The starting design is a 124-residue nanobody with no reliably modelled position on its target, a putative bacterial zinc ribbon domain-containing protein. All structures and outcomes here come from structure prediction, and real binding may differ.

Target: MDFCQSCGMPLENPGDHGTGSDGGIDNDYWCHCLVAGRFTEPDITMEEMIDKVVGYMENHADIPKGQARPMLVTFMPTLKRWKGEGYFPPTLKHKN

Starting nanobody: EVQLVESGGGLVQPGGSLRLSCAASGRTSSIIAKGWYRQAPGKGRELVAGIPASSDTTGYADSVKGRFTISRDNAKNTLYLQMNSLRPEDTAVYYCAFLVVLRSGGRYEFYFYWGQGTLVTVSS

The two are predicted to dock like this:
């Protein structure tokens, strides 16, 4: 199972993938995170992304208060965007 | 869905060791992270150790760093917690937890799957 390297969204189908600067399918990012080789939220910090995902999770009835954030703090830094790999320009990650 | 069964809890003296196991069955393909939580009497549930599904990078609560080790065996769908140098303060029910994320209509749908817990008592 592949996951978006920005937000953790599972990439299960070809339509889930973002696009590179050449319009080709990107293997690392979700279609709502990478469009035409650019992040849709280029200035978001990892902490802001964690907050955003925590907000989604805590709106779910089965997730007790305060349970999600510690696990996401473990998970989010493992994603390529947040490891300091410098995704700019993103076309260097494309494979045909 | 995912079903989780913890084992390995028990009574141990301070300074002792225990190894907890969490056997998972069912769908595991959308798991983004796995962890051990604990709940001491009269307290809230807290994360003890976590491991991402895609990496061996691990995280620990400050109170257990250097004493506890989380690990996994993906071939057996099993998560482990090795607990060394146990203290009375580690007394709690320990829960295995899997975080699953599914996409539905362009939205996240998040689930925590929990086991029933295994009791660890550290006492003289």
């Amino acid at each position: 199972m592949d996951f978006c390297q920005s937000c953790g969204m599972p990439l299960e189908n070809p339509g889930d993938h973002g696009t590179g600067s050449d319009g080709g399918i990107d293997n690392d990012y979700w279609c709502h995170c990478l469009v035409a080789g650019r992040f849709t939220e280029p200035d978001i910090t990892m902490e802001e992304m964690i907050d955003k995902v925590v907000g989604y999770m805590e709106n779910h009835a089965d997730i007790p208060k305060g349970q999600a954030r510690p696990m996401l703090v473990t998970f989010m830094p493992t994603l390529k965007r947040w490891k300091g790999e410098g995704y700019f320009p993103p076309t260097l990650k494309h494979k045909n | 869905e995912v079903q989780l069964v913890e084992s390995g809890g028990g009574l141990v003296q301070p300074g002792g060791s225990l190894r907890l196991s969490c056997a998972a069955s069912g769908r595991t393909s959308s798991i983004i992270a796995k962890g051990w939580y604990r709940q001491a009497p009269g307290k809230g549930r807290e994360l003890v150790a976590g491991i991402p599904a895609s990496s061996d990078t691990t995280g620990y609560a400050d109170s257990v760093k250097g004493r506890f080790t989380i690990s996994r065996d993906n071939a057996k769908n099993t998560l482990y917690l090795q607990m060394n140098s146990l203290r009375p303060e580690d007394t709690a029910v320990y829960y295995c937890a899997f975080l699953v994320v599914l996409r539905s209509g362009g939205r996240y749908e998040f689930y925590f799957y929990w086991g029933q817990g295994t009791l660890v008592t550290v006492s003289s």

Residues are numbered sequentially along each chain, without an antibody numbering scheme. Every substitution is in the nanobody, whose binding loops are CDR1, CDR2 and CDR3. Each mutant is compared with the parent, the best design so far, and replaces it only by improving on it.

What happens when CDR3 takes arginine 107 to valine and phenylalanine 110 to tyrosine?

Prediction: The pair is tolerated, without benefit. Removing a charge and adding a hydroxyl leaves the placement uncertain.

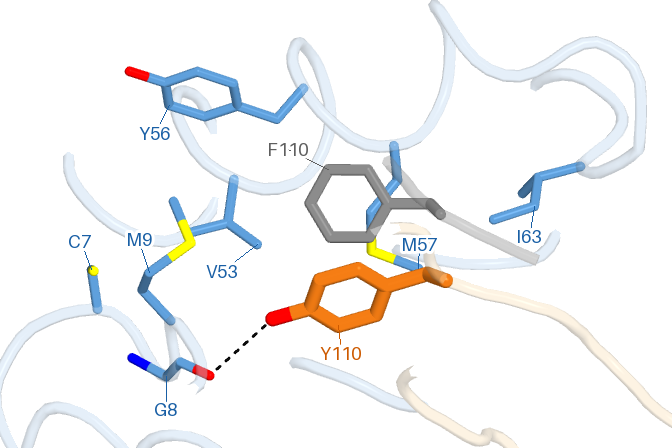
Phenylalanine 110 to tyrosine near target Val53, Tyr56 and Met57, with the old side chain gray, the new orange and the target blue. The close-ups each come from a single predicted structure, whose polar contacts are dashed; the text goes by what most predictions agree on, which may be fewer bonds.

How about serine 54 to lysine in CDR2, with phenylalanine 112 to arginine in CDR3?

Prediction: This mutant is expected to be damaging. Both substitutions add positive charge, but neither design settles on the target, so contacts cannot explain the decline.

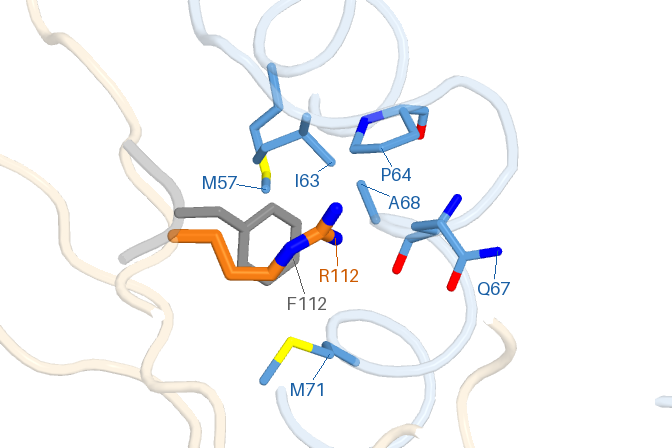
Phenylalanine 112 to arginine near target Ile63, Gln67 and Met71.

What follows from serine 29 to threonine, serine 30 to aspartate and alanine 33 to proline, all in CDR1?

Prediction: The effect is damaging. Proline restricts the backbone and aspartate adds charge, but with no dependable pose the cause is unclear.

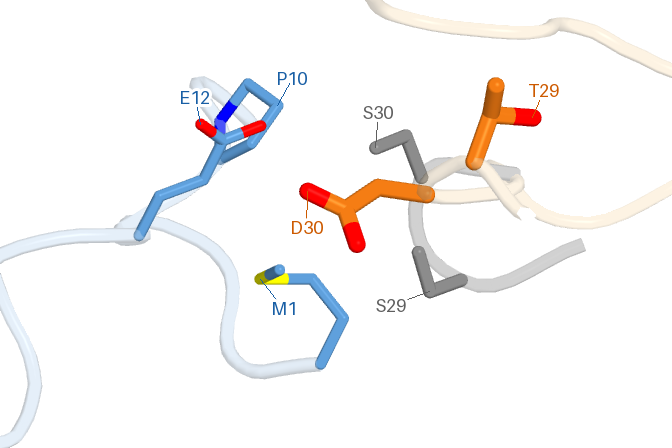
Serine 29 to threonine and serine 30 to aspartate near target Met1, Pro10 and Glu12.

What if glycine 59 to histidine in CDR2 joins alanine 97 to valine and phenylalanine 110 to leucine in CDR3?

Prediction: All three together are tolerated, with no real change. The binding position remains unresolved.

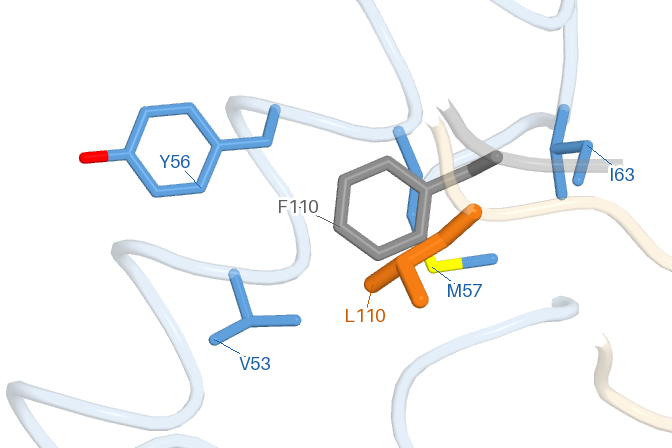
Phenylalanine 110 to leucine near target Val53, Tyr56, Met57 and Ile63.

How does CDR1 respond to threonine 28 to isoleucine, serine 30 to asparagine and alanine 33 to serine?

Prediction: The set is tolerated but brings no gain, so the parent stays. Contacts do emerge: Asn30 rests on target Met1 and hydrogen-bonds to target Glu12, while Ser33 meets target Met71. Ile28 finds no stable partner.

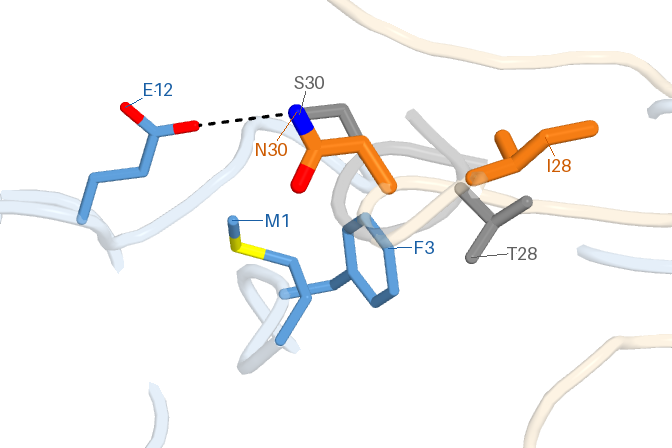
Threonine 28 to isoleucine and serine 30 to asparagine near target Met1, Phe3 and Glu12.

What do valine 101 to threonine and phenylalanine 112 to asparagine do in CDR3?

Prediction: They are predicted to be damaging. Two hydrophobic side chains become polar, perhaps removing useful packing surface, though no trustworthy pose confirms this.

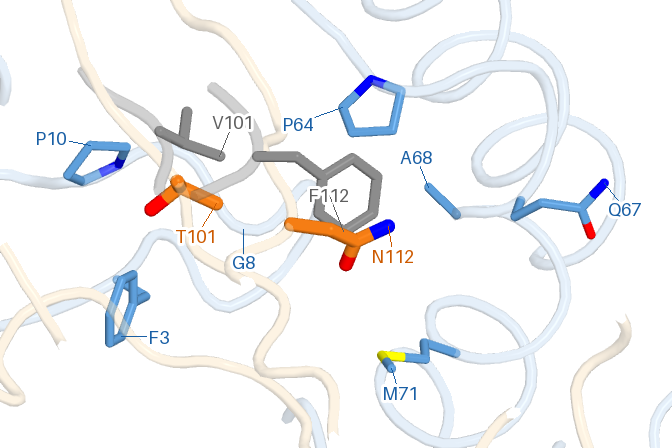
Valine 101 to threonine and phenylalanine 112 to asparagine near target Phe3, Pro10, Gln67 and Met71.

What about serine 30 to glycine with isoleucine 32 to methionine in CDR1?

Prediction: The pair is advantageous and becomes the parent. The nanobody now has a defined pose, with Met32 against target Phe3 and Phe75, and Gly30 grazing target Met1 and Phe3. Flexible, unbranched methionine plausibly fits these rings well, although its contribution is not isolated.

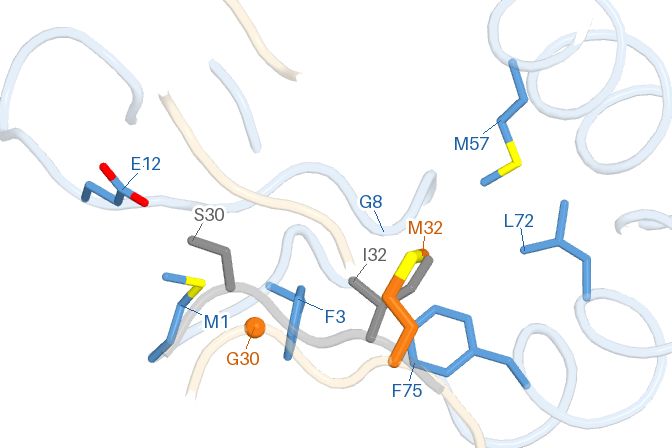
Serine 30 to glycine and isoleucine 32 to methionine near target Met1, Phe3 and Phe75.

What comes of isoleucine 31 to valine in CDR1, plus leucine 99 to phenylalanine and phenylalanine 112 to tyrosine in CDR3?

Prediction: The combination is severely damaging, and the pose is lost. In the parent, Ile31 only brushes target Phe3, but Leu99 presses on target Met71 and Leu72, and Phe112 on target Gln67, Ala68 and Met71. Enlarging both may crowd this helix.

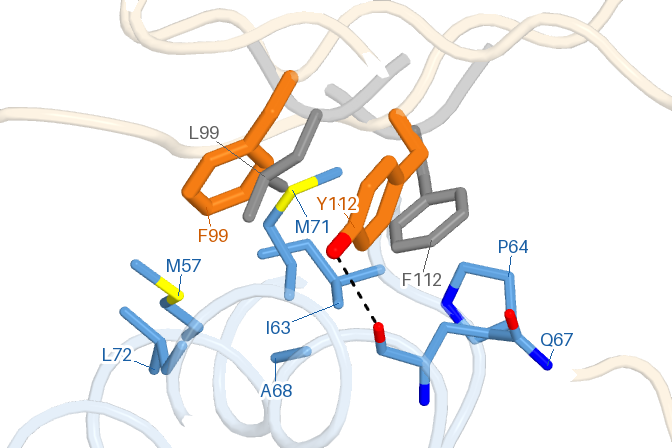
Leucine 99 to phenylalanine and phenylalanine 112 to tyrosine near target Ala68, Met71 and Leu72.

And glycine 30 to serine, serine 54 to glycine and phenylalanine 112 to leucine, one in each loop?

Prediction: These are tolerated, without improvement. Position 30 stays marginal and position 54 unengaged. Leu112 keeps target Gln67, gives up Ala68 and Met71, and reaches Ile63, which the nanobody's Phe110 releases. A smaller hydrophobic residue apparently serves here.

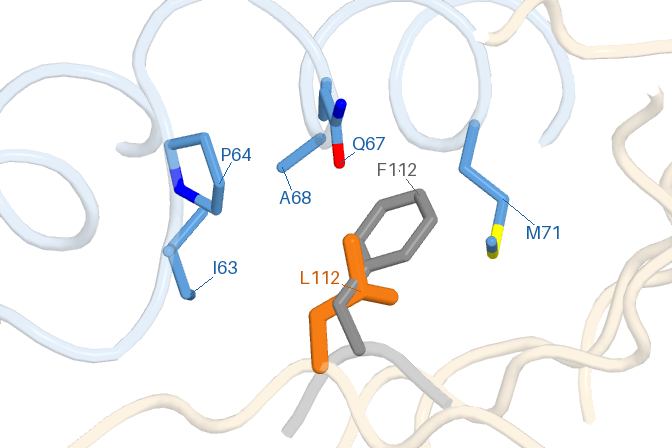
Phenylalanine 112 to leucine near target Ile63, Gln67, Ala68 and Met71.

What if CDR2 takes proline 52 to arginine and glycine 59 to alanine, alongside phenylalanine 112 to tyrosine?

Prediction: Heavy damage is expected, with no clear pose remaining. The parent's Pro52 nestles against target Thr74, Phe75 and Thr78, and its Gly59 skims Thr74. Arginine may be too bulky there, but Tyr112 is also suspect.

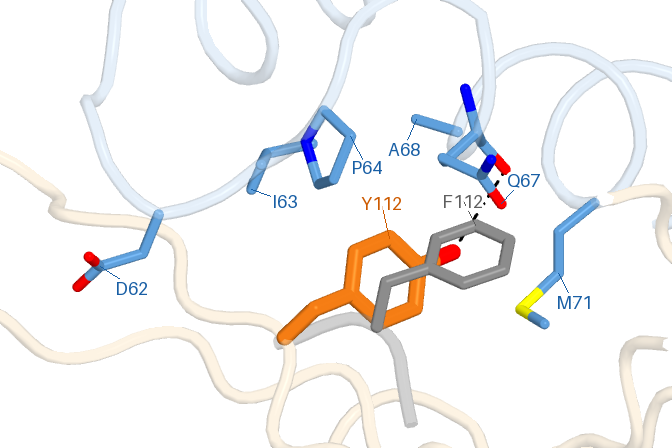
Phenylalanine 112 to tyrosine near target Asp62, Ile63, Gln67 and Met71.

How does CDR3 fare with arginine 103 to valine, phenylalanine 110 to tyrosine and phenylalanine 112 to tyrosine?

Prediction: This mutant is strongly damaging, and its placement becomes uncertain. Valine cannot replace Arg103's salt bridge to target Asp16. The parent's Phe110 lies on target Met9, Met57 and Ile63, a greasy surface that may disfavor a hydroxyl.

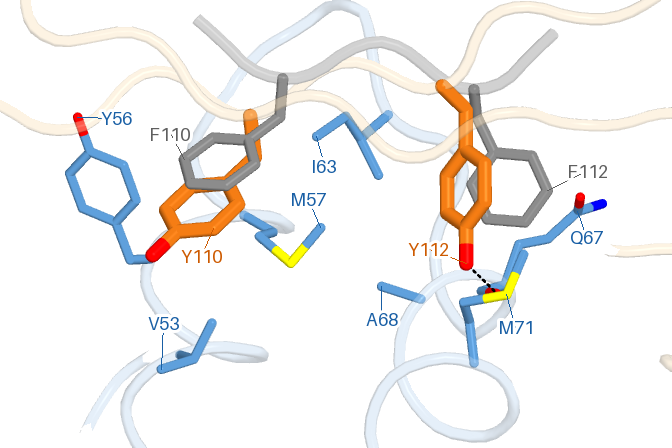
Phenylalanines 110 and 112 to tyrosine near target Met57, Ile63 and Met71.

What results from serine 55 to leucine and threonine 57 to histidine in CDR2, with tyrosine 108 to phenylalanine in CDR3?

Prediction: The trio is tolerated, leaving the parent in place. Contact with target Thr78 loosens at position 55 and tightens at 57. Phe108 loses tyrosine's hydrogen bonds to target Asp16 and the Pro10 backbone, but lies against target Met9, Pro10, Trp30 and Tyr56, which may compensate.

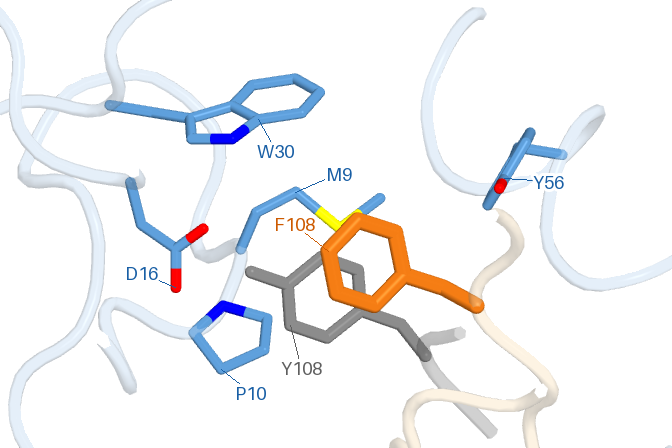
Tyrosine 108 to phenylalanine near target Met9, Pro10, Asp16, Trp30 and Tyr56.

What about glycine 50 to glutamine and glycine 59 to proline in CDR2, with phenylalanine 112 to tyrosine?

Prediction: The outcome is very damaging, with no settled pose. Both glycines lightly touch target Thr74 in the parent, so larger residues may clash. Every mutant carrying Tyr112 has lost its pose, which implicates the hydroxyl, though it always comes with other substitutions.

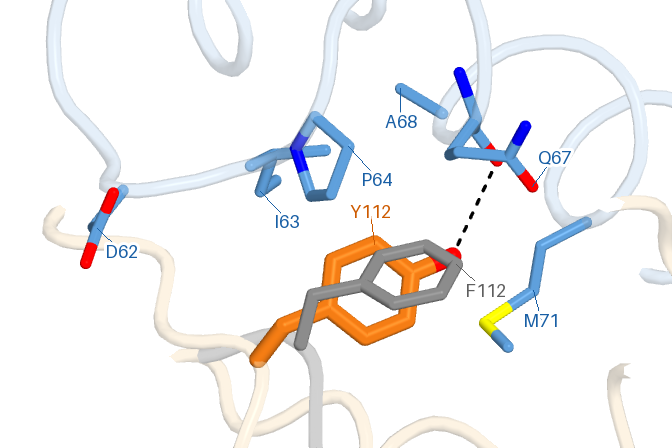
Phenylalanine 112 to tyrosine near target Ile63, Pro64, Ala68 and Met71.

How do proline 52 to serine, serine 54 to leucine and threonine 57 to arginine affect CDR2?

Prediction: Together they are advantageous, and all carry forward. Ser52 trades proline's broader packing for a hydrogen bond to target Thr78. Leu54 reaches target Phe3 and Phe75, where serine had no lasting contact, and Arg57 lies along target Pro77 and Thr78, where threonine made only glancing contact. CDR3 also gains: Tyr108 forms a backbone hydrogen bond to target Tyr56, Phe110 reaches target Val53, and Phe112 reaches target Ile63.

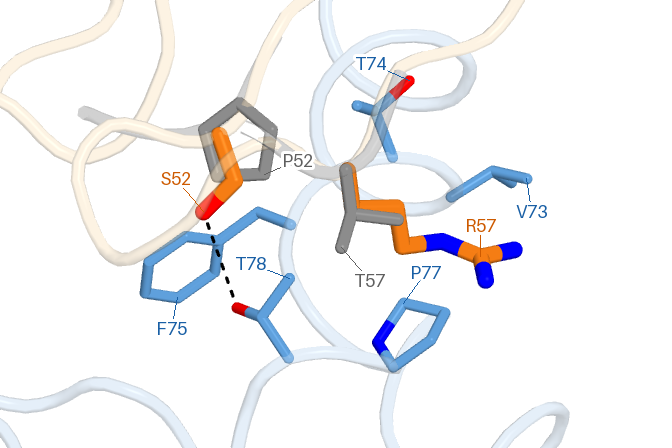
Proline 52 to serine and threonine 57 to arginine near target Thr74, Pro77 and Thr78.

What happens with arginine 57 to lysine and threonine 58 to isoleucine in CDR2, plus tyrosine 111 to arginine in CDR3?

Prediction: The set is predicted to be damaging. Lys57 keeps the charge but loses target Pro77, position 58 still just grazes target Thr74, and Arg111 drops a faint contact with target Ile63. Ser52 also lets go of target Thr78, and Leu99 of target Leu72, suggesting a shifted fit.

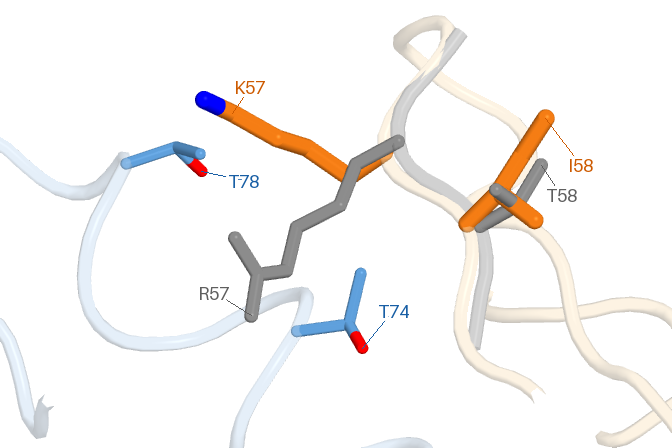
Arginine 57 to lysine and threonine 58 to isoleucine near target Thr74 and Thr78, with the old nanobody overlaid on the new pose.

What do serine 29 to lysine, glycine 50 to serine and arginine 103 to histidine bring, one per loop?

Prediction: This mutant is advantageous and takes over as parent. Position 29 remains peripheral, beside target Met1. Ser50 turns a light touch on target Thr74 into packing and a hydrogen bond, plausibly because its hydroxyl fits a tight space. His103 exchanges the salt bridge with target Asp16 for a hydrogen bond to target Asn13, so that bridge appears dispensable.

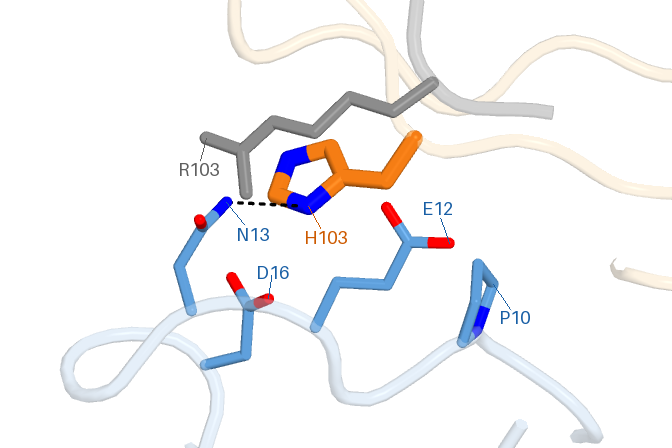
Arginine 103 to histidine near target Glu12, Asn13 and Asp16.

What if CDR3 takes phenylalanine 98 to valine, valine 100 to threonine and phenylalanine 110 to tyrosine?

Prediction: The result is damaging. Tyr110 holds target Tyr56 and Met57 but loses Val53 and Ile63, suggesting a poorer fit in this hydrophobic patch. Val98 just brushes target Met71 and position 100 stays off the interface, though either could alter the loop's shape.

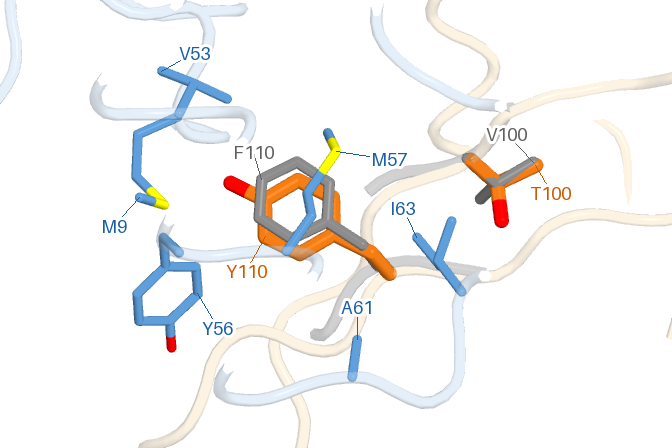
Valine 100 to threonine and phenylalanine 110 to tyrosine near target Val53, Tyr56, Met57 and Ile63.

How does CDR2 handle leucine 54 to tyrosine with glycine 59 to threonine?

Prediction: The pair is highly damaging. Thr59 gains a hydrogen bond to target Thr74 and His103 reaches target Pro10, but Tyr54 loses target Phe75, keeping only Phe3, and Ser52 detaches from target Thr78. The added bulk may displace the loop.

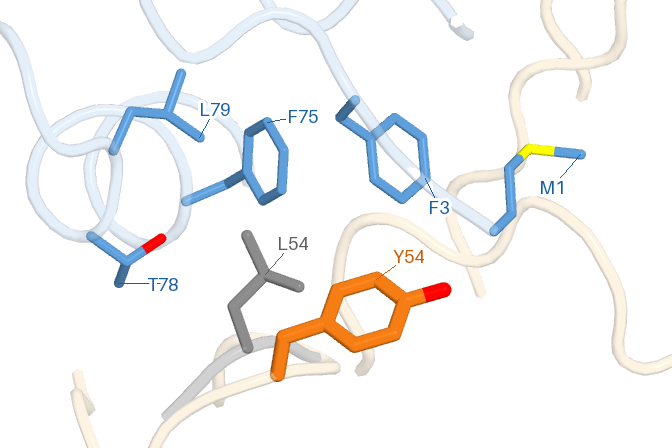
Leucine 54 to tyrosine near target Phe3, Phe75 and Thr78.

The best design carries Lys29, Gly30, Met32, Ser50, Ser52, Leu54, Arg57 and His103. It is predicted to be far better than the start, with moderate confidence in its interface.

Final nanobody: EVQLVESGGGLVQPGGSLRLSCAASGRTKGIMAKGWYRQAPGKGRELVASISALSDRTGYADSVKGRFTISRDNAKNTLYLQMNSLRPEDTAVYYCAFLVVLHSGGRYEFYFYWGQGTLVTVSS

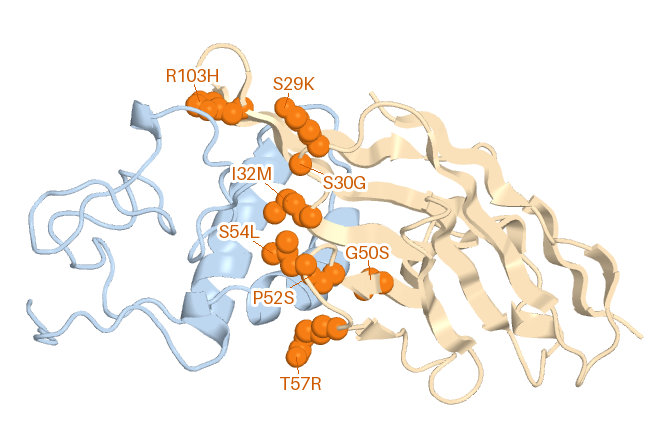
The final complex, with the target pale blue, the nanobody pale orange and side chains differing from the start as orange spheres.

The predictions favor hydrophobic coverage of this target's helices, edged with small hydrogen-bonding residues. Flexible nonpolar Met32 and Leu54 cover target Phe3 and Phe75. Leu99 lies on target Met57, Met71 and Leu72, Phe110 on the target patch of Val53, Tyr56, Met57 and Ile63, and Phe112 on target Ile63, Gln67, Ala68 and Met71. Val101 and the ring of Tyr108 cover target Pro10, while framework Tyr37, Leu47 and Trp114 support the target helix from Gln67 to Met71.

Serines at 50 and 52 suit target Thr74 and Thr78, with the long Arg57 reaching target Pro77. Because substitutions always come in groups, individual preferences remain inferences. On that footing, the predictions argue against tyrosine at 54, 110 or 112, bulky residues at 50 or 52, and changes that break the hydrogen bond from Ser52 to target Thr78.